The target is shikimate kinase from the PVC group of bacteria.

Target sequence: MSPCSLHIVTGGAGVGKSTFAKSLAVKHSAALLDSDTVTEPVVRAGLIGAGMSPEDRDSPDYKRLFRDAVYECLFQTAADNLSHVSVVIVGPFTRELTDPEWPQKLQTRFGIEPVIWYLTCDNEVRRQRIENRGNPRDQAKLIDWDQHVREAPVTKPAFQVNRIDTGS

Starting binder: QFLSAETFQLIIDVYESFNAAKAGGEADDEDYEEIERLVSLAMKGDAAAREELLELLRRYRSQ

Computed backbone of the complex, before any changes:
């Protein structure tokens, strides 16, 4: 059995994934692979090369071109490191949370049962957090918040997770 | 309100102890539902819920 652990920290924009994931990584002496940071220079360059805004994270074209590639970069990095260091992966993974086979797919890929953390908060709380962050990548969400909420469905994961409601 | 680092560490410890107990057949879905409820309350600053999580953690560690 591997002595290293694999953690996946999931949830929508503004729920506090990065703050929680840092605490989790400290506890486990783990590498922190955050979808908002690790691939960002490559994603920005790719968006520019495709004639798109380097801040686009919400369009159908962004999701079609980059979402799966970003996650795959994180997963390949984890696979290269799990023999000698624990890993915390951070990302929304909203599609994956609805797949009841996802934990088994991860276990098959990594040879290790992942620990999945699912953070939630009330939509109004996460709207305020997103607005207060002032990140240009979030502008589309704030411009049409009702659309963002419809496109980020409230999901009961298809499997048991360690759920944390951060929205007080 | 945002969570303190101490509360995050307590929640991590409780879930990880529960996950290990469940894998060993010593905890079940009813235990999960109670932990999720206590975590939600502790995240809102409920001191009694935080104390219940601490007691749960002590029980898991004594097994």
């Amino acid at each position: 059995m591997s002595p290293c652990s694999l953690h996946i920290v999931t949830g929508g924009a503004g729920v506090g994934k990065s703050t929680f994931a840092k605490s989790l990584a400290v506890k486990h002496s783990a590498a922190l692979l955050d979808s908002d940071t690790v691939t960002e220079p490559v994603v920005r360059a790719g968006l520019i090369g495709a004639g798109m805004s380097p801040e686009d994270r919400d369009s159908p074209d962004y999701k079609r071109l980059f979402r799966d590639a970003v996650y795959e970069c994180l997963f390949q990095t984890a696979a290269d490191n799990l023999s000698h260091v624990s890993v915390v992966i951070v990302g929304p993974f909203t599609r994956e949370l609805t797949d009841p086979e996802w934990p088994q797919k991860l276990q098959t890929r990594f040879g290790i049962e992942p620990v999945i953390w699912y953070l939630t908060c009330d939509n109004e709380v996460r709207r305020q957090r997103i607005e207060n962050r002032g990140n240009p990548r979030d502008q589309a969400k704030l411009i049409d918040w009702d659309q963002h909420v419809r496109e980020a469905p409230v999901t009961k994961p298809a499997f048991q997770v360690n759920r944390i409601d951060t929205g007080s | 309100q945002f969570l303190s680092a101490e509360t995050f560490q307590l929640i991590i410890d409780v879930y990880e102890s529960f996950n290990a107990a469940k894998a060993g057949g010593e905890a079940d879905d009813e235990d999960y539902e109670e932990i999720e409820r206590l975590v939600s309350l502790a995240m809102k600053g409920d001191a009694a819920a935080r104390e219940e999580l601490l007691e749960l953690l002590r029980r898991y560690r004594s097994q």

All structures and binding effects here are computational predictions, with no experimental measurements behind them.

Trial 1 is F8I/Q9L/M43N. On the binder's first helix, F8 rests against target T19, F20 and S23, and Q9 hydrogen-bonds to the S23 backbone. On its second helix, M43 lies along target I164, D165 and T166. The prediction is an affinity gain, and this variant becomes the parent. I8 keeps the same partners, while L9 only grazes the target. Binder N43 and S40 now hydrogen-bond to D165, so a polar side chain may suit this strand edge, though no edit can be credited alone.

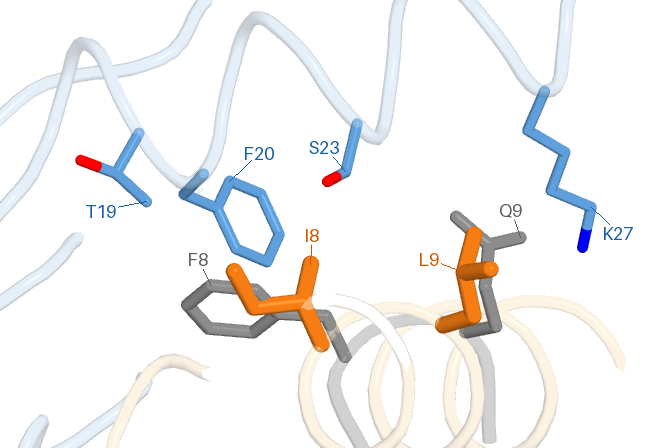
F8I and Q9L near target T19, F20, S23 and K27, with old side chains gray, new ones orange and target residues blue. Dashes in these pictures mark polar contacts in a single prediction; some don't hold up in repeat predictions, and the text doesn't count them.

Trial 2 is F2L/I8G/E16S. Binder F2 now touches target T166, I8 covers T19, F20 and S23, and E16 engages K27, H28 and W117. Against the parent, the variant is computed to be far worse. L2 reaches target R129, but G8 and S16 lose their hold. Stripping away both nonpolar and charged contacts probably explains the loss, and glycine may also weaken the helix.

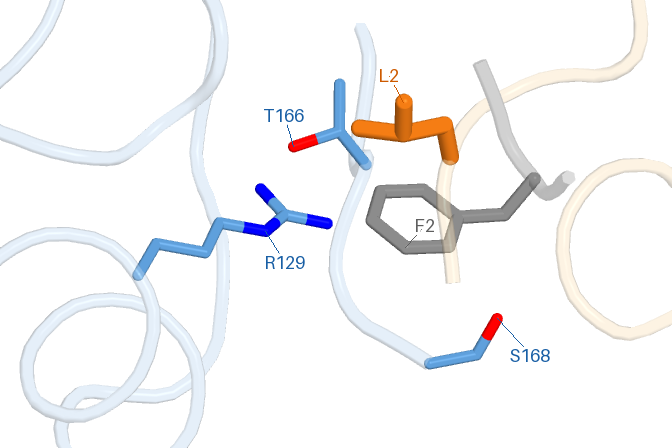
F2L with target R129, T166 and S168.

Trial 3 is Y15R/E16Q/N19H, all on the first helix. Y15 lies against target W117, N162 and R163, hydrogen-bonding to the R163 backbone. E16 pairs with target K27, and N19 hydrogen-bonds to N162. The modelled grip is greatly loosened. The variant cannot be placed reliably, so its contacts are unknown. Losing an aromatic ring and adding positive charge near target R163 are plausible causes.

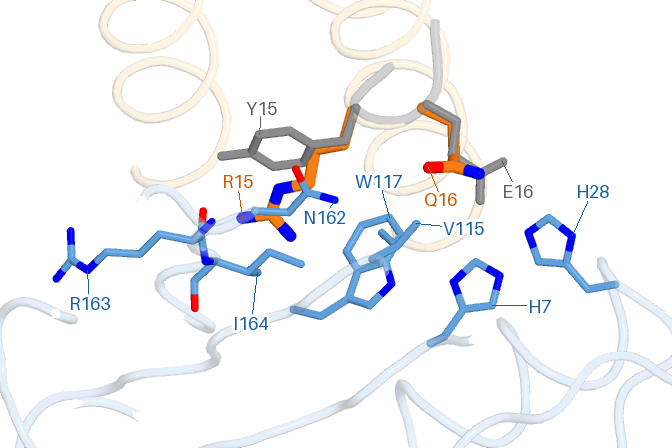
Y15R and E16Q, laid onto the parent's pose, near target H28, W117, N162 and R163.

Trial 4 is I11D/Y15M/F18D. Binder I11 touches target I164, Y15 sits against W117, and F18 skims Q160. Set against the parent, predicted binding is far inferior, again without a trustworthy pose. Aspartates on this largely nonpolar helix face would be costly to bury, and methionine may be a poor substitute for a flat ring.

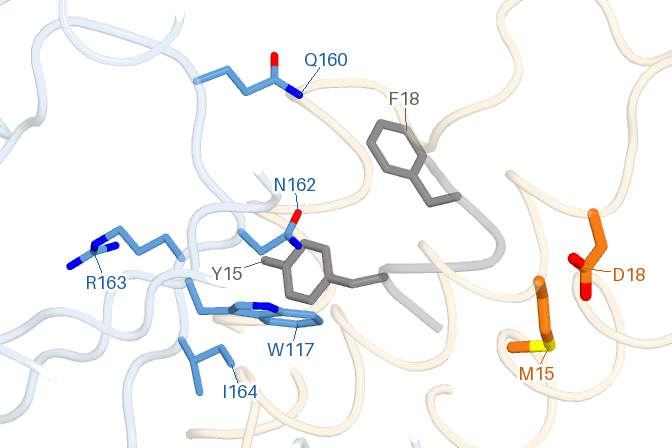
Y15M and F18D, laid onto the parent's pose, near target W117, Q160 and N162 to I164.

Trial 5 is Q1S/K22R/K44R. Binder Q1 has no lasting partner, K22 hydrogen-bonds to target Q160, and K44 brushes D165, G167 and S168. The prediction points to an affinity gain, making this the new parent. S1 stays free and R22 loses the hydrogen bond, but R44 forms salt bridges with target D122 and D165 and rests against G167. Arginine's broad head group may fit this acidic corner better than lysine's, although the edit is not isolated.

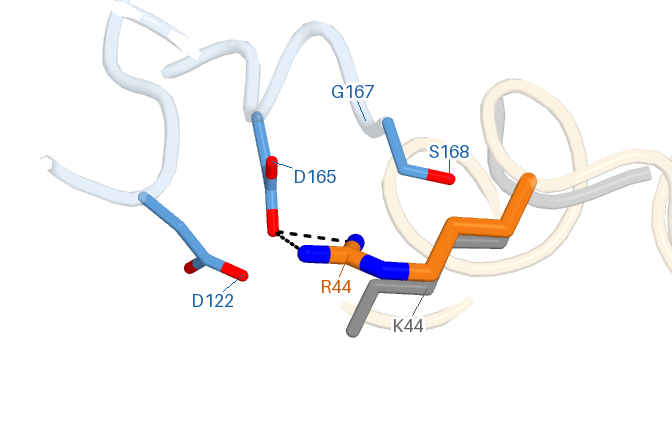
K44R with target D122, D165, G167 and S168.

Trial 6 is D13M/Y15F/E36A. Binder D13 and E36 form salt bridges with target K27 and R163, respectively, and the Y15 hydroxyl bonds to the R163 backbone. The computed comparison comes out worse than the parent. F15 stays against W117 and N162 and reaches I164, but all these polar links are gone. Their loss is the likely cost, without showing which matters most.

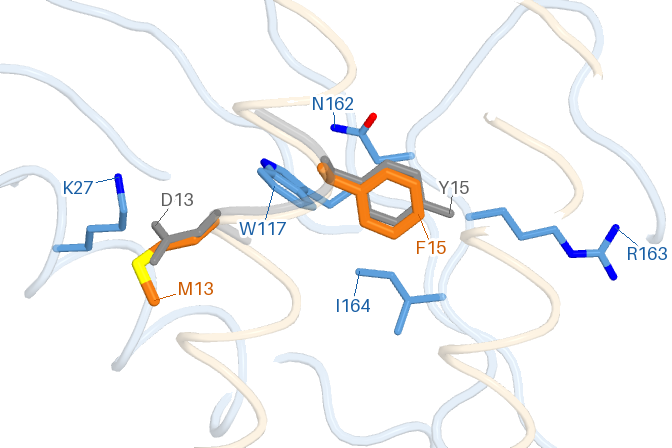
Y15F and D13M near target K27, W117 and N162 to I164.

Trial 7 is L3Y/E30A/A47E. L3, in the binder's opening loop, touches target T19, while E30 and A47 lie outside the interface. The predicted grip stays about as it was, and the parent is kept. Y3 shifts to target T166, and binder R44 loses its bridge to D122. The loop may simply be trading one surface contact for another.

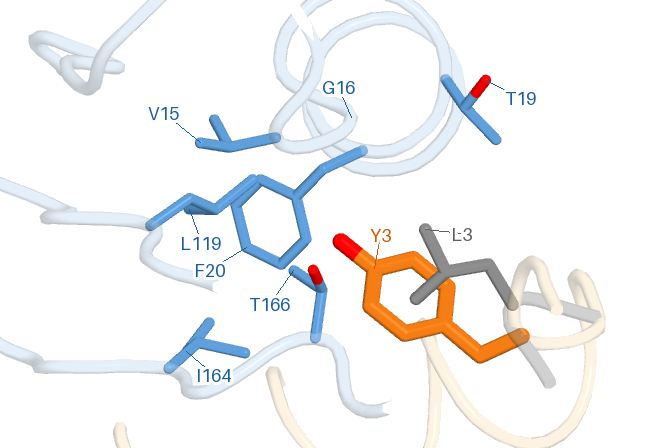
L3Y near target G16, T19, F20 and T166.

Trial 8 is L3Y/S4T/Y15F. Binder L3 touches target T19, S4 has no partner, and Y15 bonds to the R163 backbone. Modelled binding is much like the parent's. Y3 now hydrogen-bonds to the backbone of target G16, and F15 contacts W117, N162 and I164. The ring at 15 appears to matter more than its hydroxyl, unless Y3 is compensating.

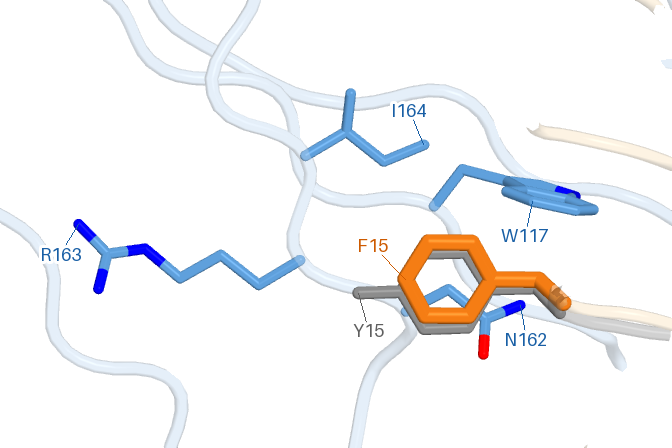
Y15F with target W117, N162, R163 and I164.

Trial 9 is L3Y/Y15F/G24R, again changing the residues against target T19 and W117, plus a first-helix glycine that contacts no target residue. Little change in affinity is predicted. R24 finds no partner, and Y3 touches only target T166. F15 is thus tolerated without the G16 hydrogen bond, which shifts suspicion in trial 6 toward D13M or E36A.

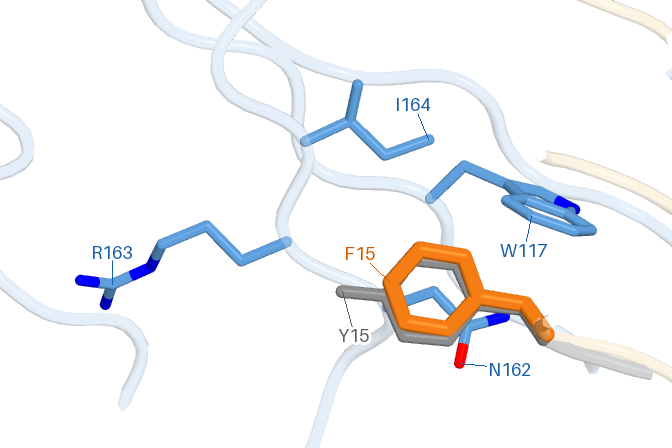
Y15F beside target W117 and N162 to I164.

Trial 10 is F2P/L9D/S40A. Binder F2 touches target T166, L9 grazes S23 and K27, and S40 hydrogen-bonds to D165. The variant is computed to be roughly equivalent to the parent. P2 lets go, and A40 touches D165 without bonding. D9 gains a salt bridge to K27 as binder E16 loses its own, perhaps an even exchange. F2 looks dispensable, so I8G and E16S are the likelier causes of the loss in trial 2.

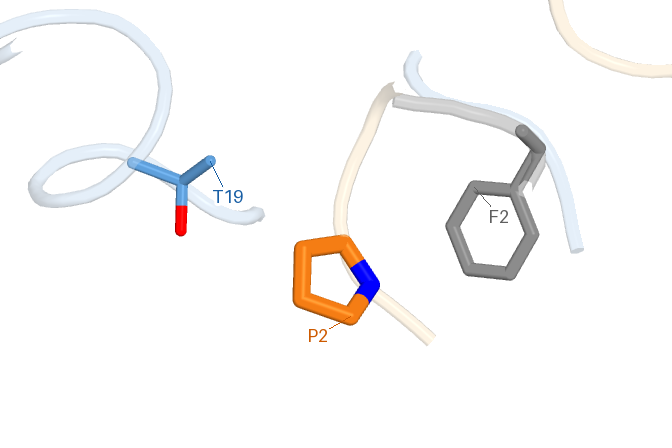
F2P near target T19, with the old binder laid onto the new pose.

Trial 11 is I12V/E36K/R44H. Binder I12 nestles among target F20, L24, K27 and W117, E36 pairs with R163, and R44 with D122 and D165. The modelled grip is essentially unchanged. V12 keeps the same neighbours, suggesting that a smaller branched side chain suffices. K36 and H44 still touch the target but form no salt bridges. The contacts do not explain why this costs so little, and it cautions against crediting those bridges alone for earlier outcomes.

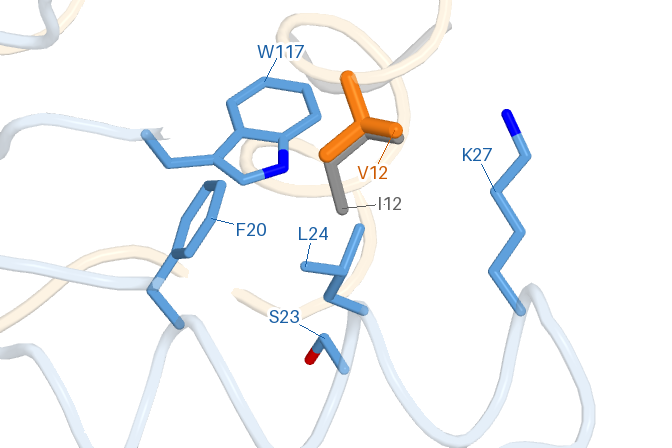
I12V among target F20, S23, L24, K27 and W117.

Trial 12 is R22Y/Y32P/S40D. Binder R22 skims target Q160, Y32 rests against Q160 and bonds to the V161 backbone, and S40 bonds to D165. Predicted binding proves far inferior to the parent's. Y22 and P32 make little or no contact. D40 gains a salt bridge to target R163 and a bond to the D165 backbone, but sits near that residue's negative charge. Repulsion and a proline in the second helix could each be responsible.

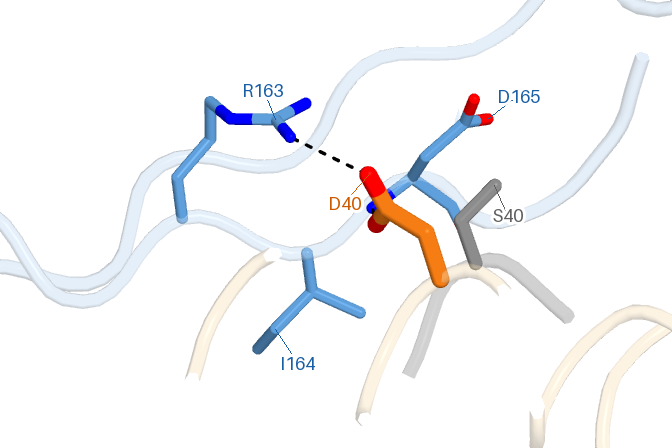
S40D with target R163, I164 and D165.

Trial 13 is D13N/Y15F/Y32L. Binder D13 pairs with target K27, while Y15 and Y32 bond to the backbone at R163 and V161. The prediction shows no clear effect on affinity. N13 hydrogen-bonds to K27, F15 stays against W117, and L32 only brushes Q160. A neutral polar partner seems enough for K27. Since Y32 can be replaced, any harm from P32 probably reflects proline itself.

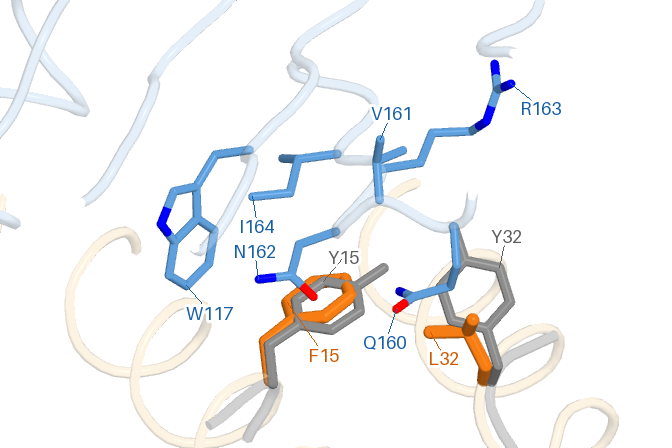
Y15F and Y32L near target W117 and Q160 to I164.

Trial 14 is D13Y/Y15H/R44S. The old residues engage target K27, the surface around W117, and the acidic D122 and D165, respectively. The computed result is worse than the parent. Y13 leans against K27 without bonding, H15 has the same neighbours that F15 had, and S44 hydrogen-bonds to target S168. An unpaired K27, a more polar ring at 15 and a short side chain at 44 may all contribute.

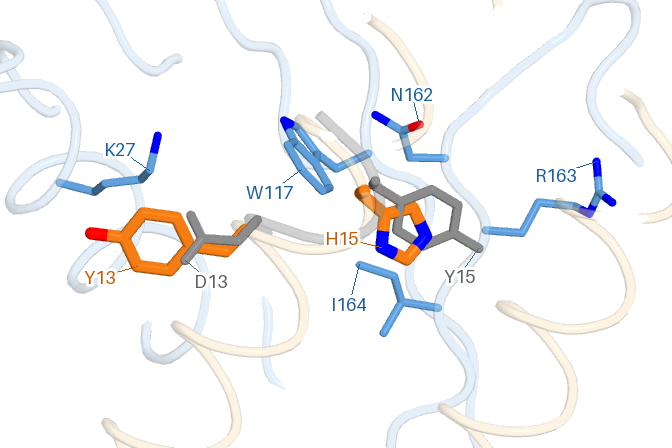
Y15H and D13Y near target K27, W117 and N162 to I164.

Trial 15 is L3F/D13P/R44E. Binder L3 touches target T19, D13 pairs with K27, and R44 with D122 and D165. The predicted grip is loosened. F3 spreads over target G16, T19, F20 and T166, but P13 gives up the salt bridge and puts proline mid-helix, while E44 brings negative charge close to D165. These costs probably outweigh the extra loop contact.

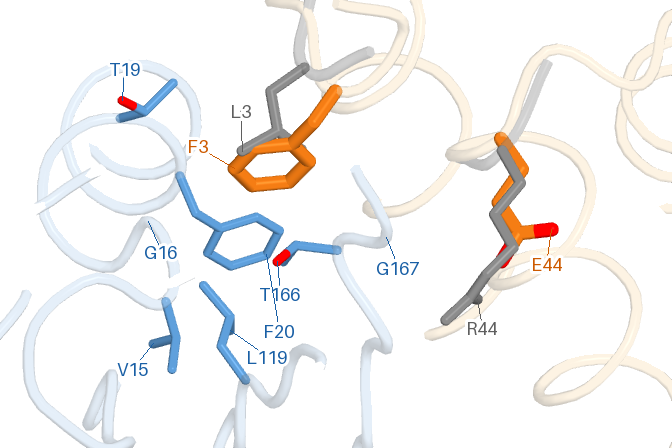
L3F and R44E near target G16, T19, F20, T166 and G167.

Trial 16 is A5F/L9Y/N43S. Binder A5 and L9 graze target S23, L9 also skims K27, and N43 bonds to the D165 backbone and touches T166. Beside the parent, modelled binding is inferior. F5 adds little, and Y9 settles against S23 and K27 while binder I8 loses T19 and S23. S43 keeps the backbone bond but loses T166. The bulky rings may displace the first helix, or serine may be too short.

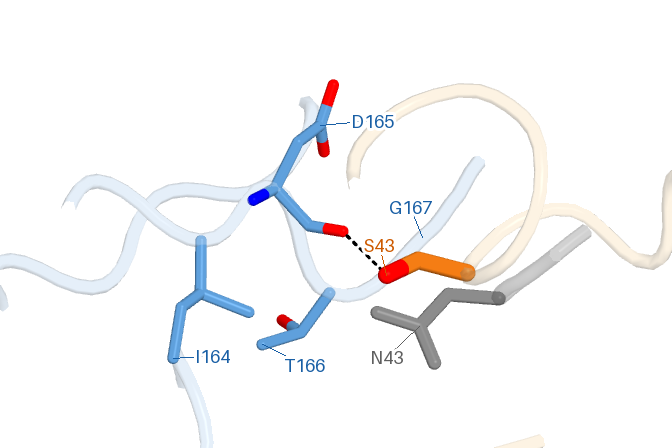
N43S with target I164, D165, T166 and G167.

The best design overall is the parent from trial 5, carrying Q1S/F8I/Q9L/K22R/M43N/K44R. It is predicted to bind better than the start, with a confidently modelled interface.

Final binder: SFLSAETILLIIDVYESFNAARAGGEADDEDYEEIERLVSLANRGDAAAREELLELLRRYRSQ

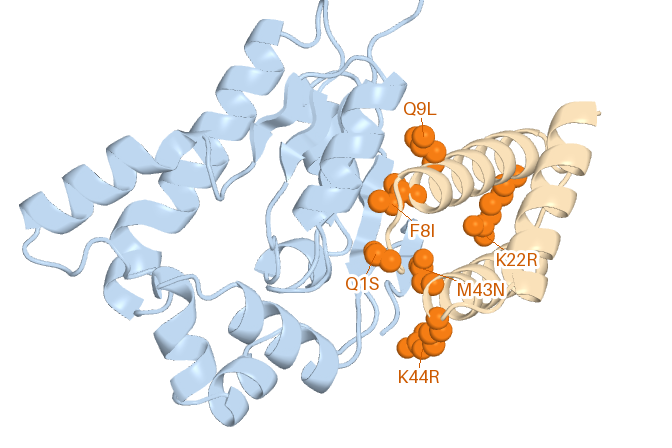
The final complex, with the target pale blue, the binder pale orange and side chains that differ from the start as orange spheres.

Because every trial combines edits, preferences at single positions remain inferences. The predictions favor a nonpolar first-helix face: isoleucine at 8 against target T19 and F20, I11 against I164, isoleucine or valine at 12, and tyrosine or phenylalanine at 15 against W117. Around this core, they favor aspartate or asparagine at 13 for target K27, E16 beside H28, and N19 for N162.

On the second helix, they favor serine or alanine at 40 and asparagine at 43 along target D165, with arginine at 44, where histidine is also tolerated. Binder positions 2, 3, 32 and 36 appear more forgiving. The predictions disfavor acids at 40 or 44, charges in the nonpolar core, glycine at 8 and proline within the contacting helices.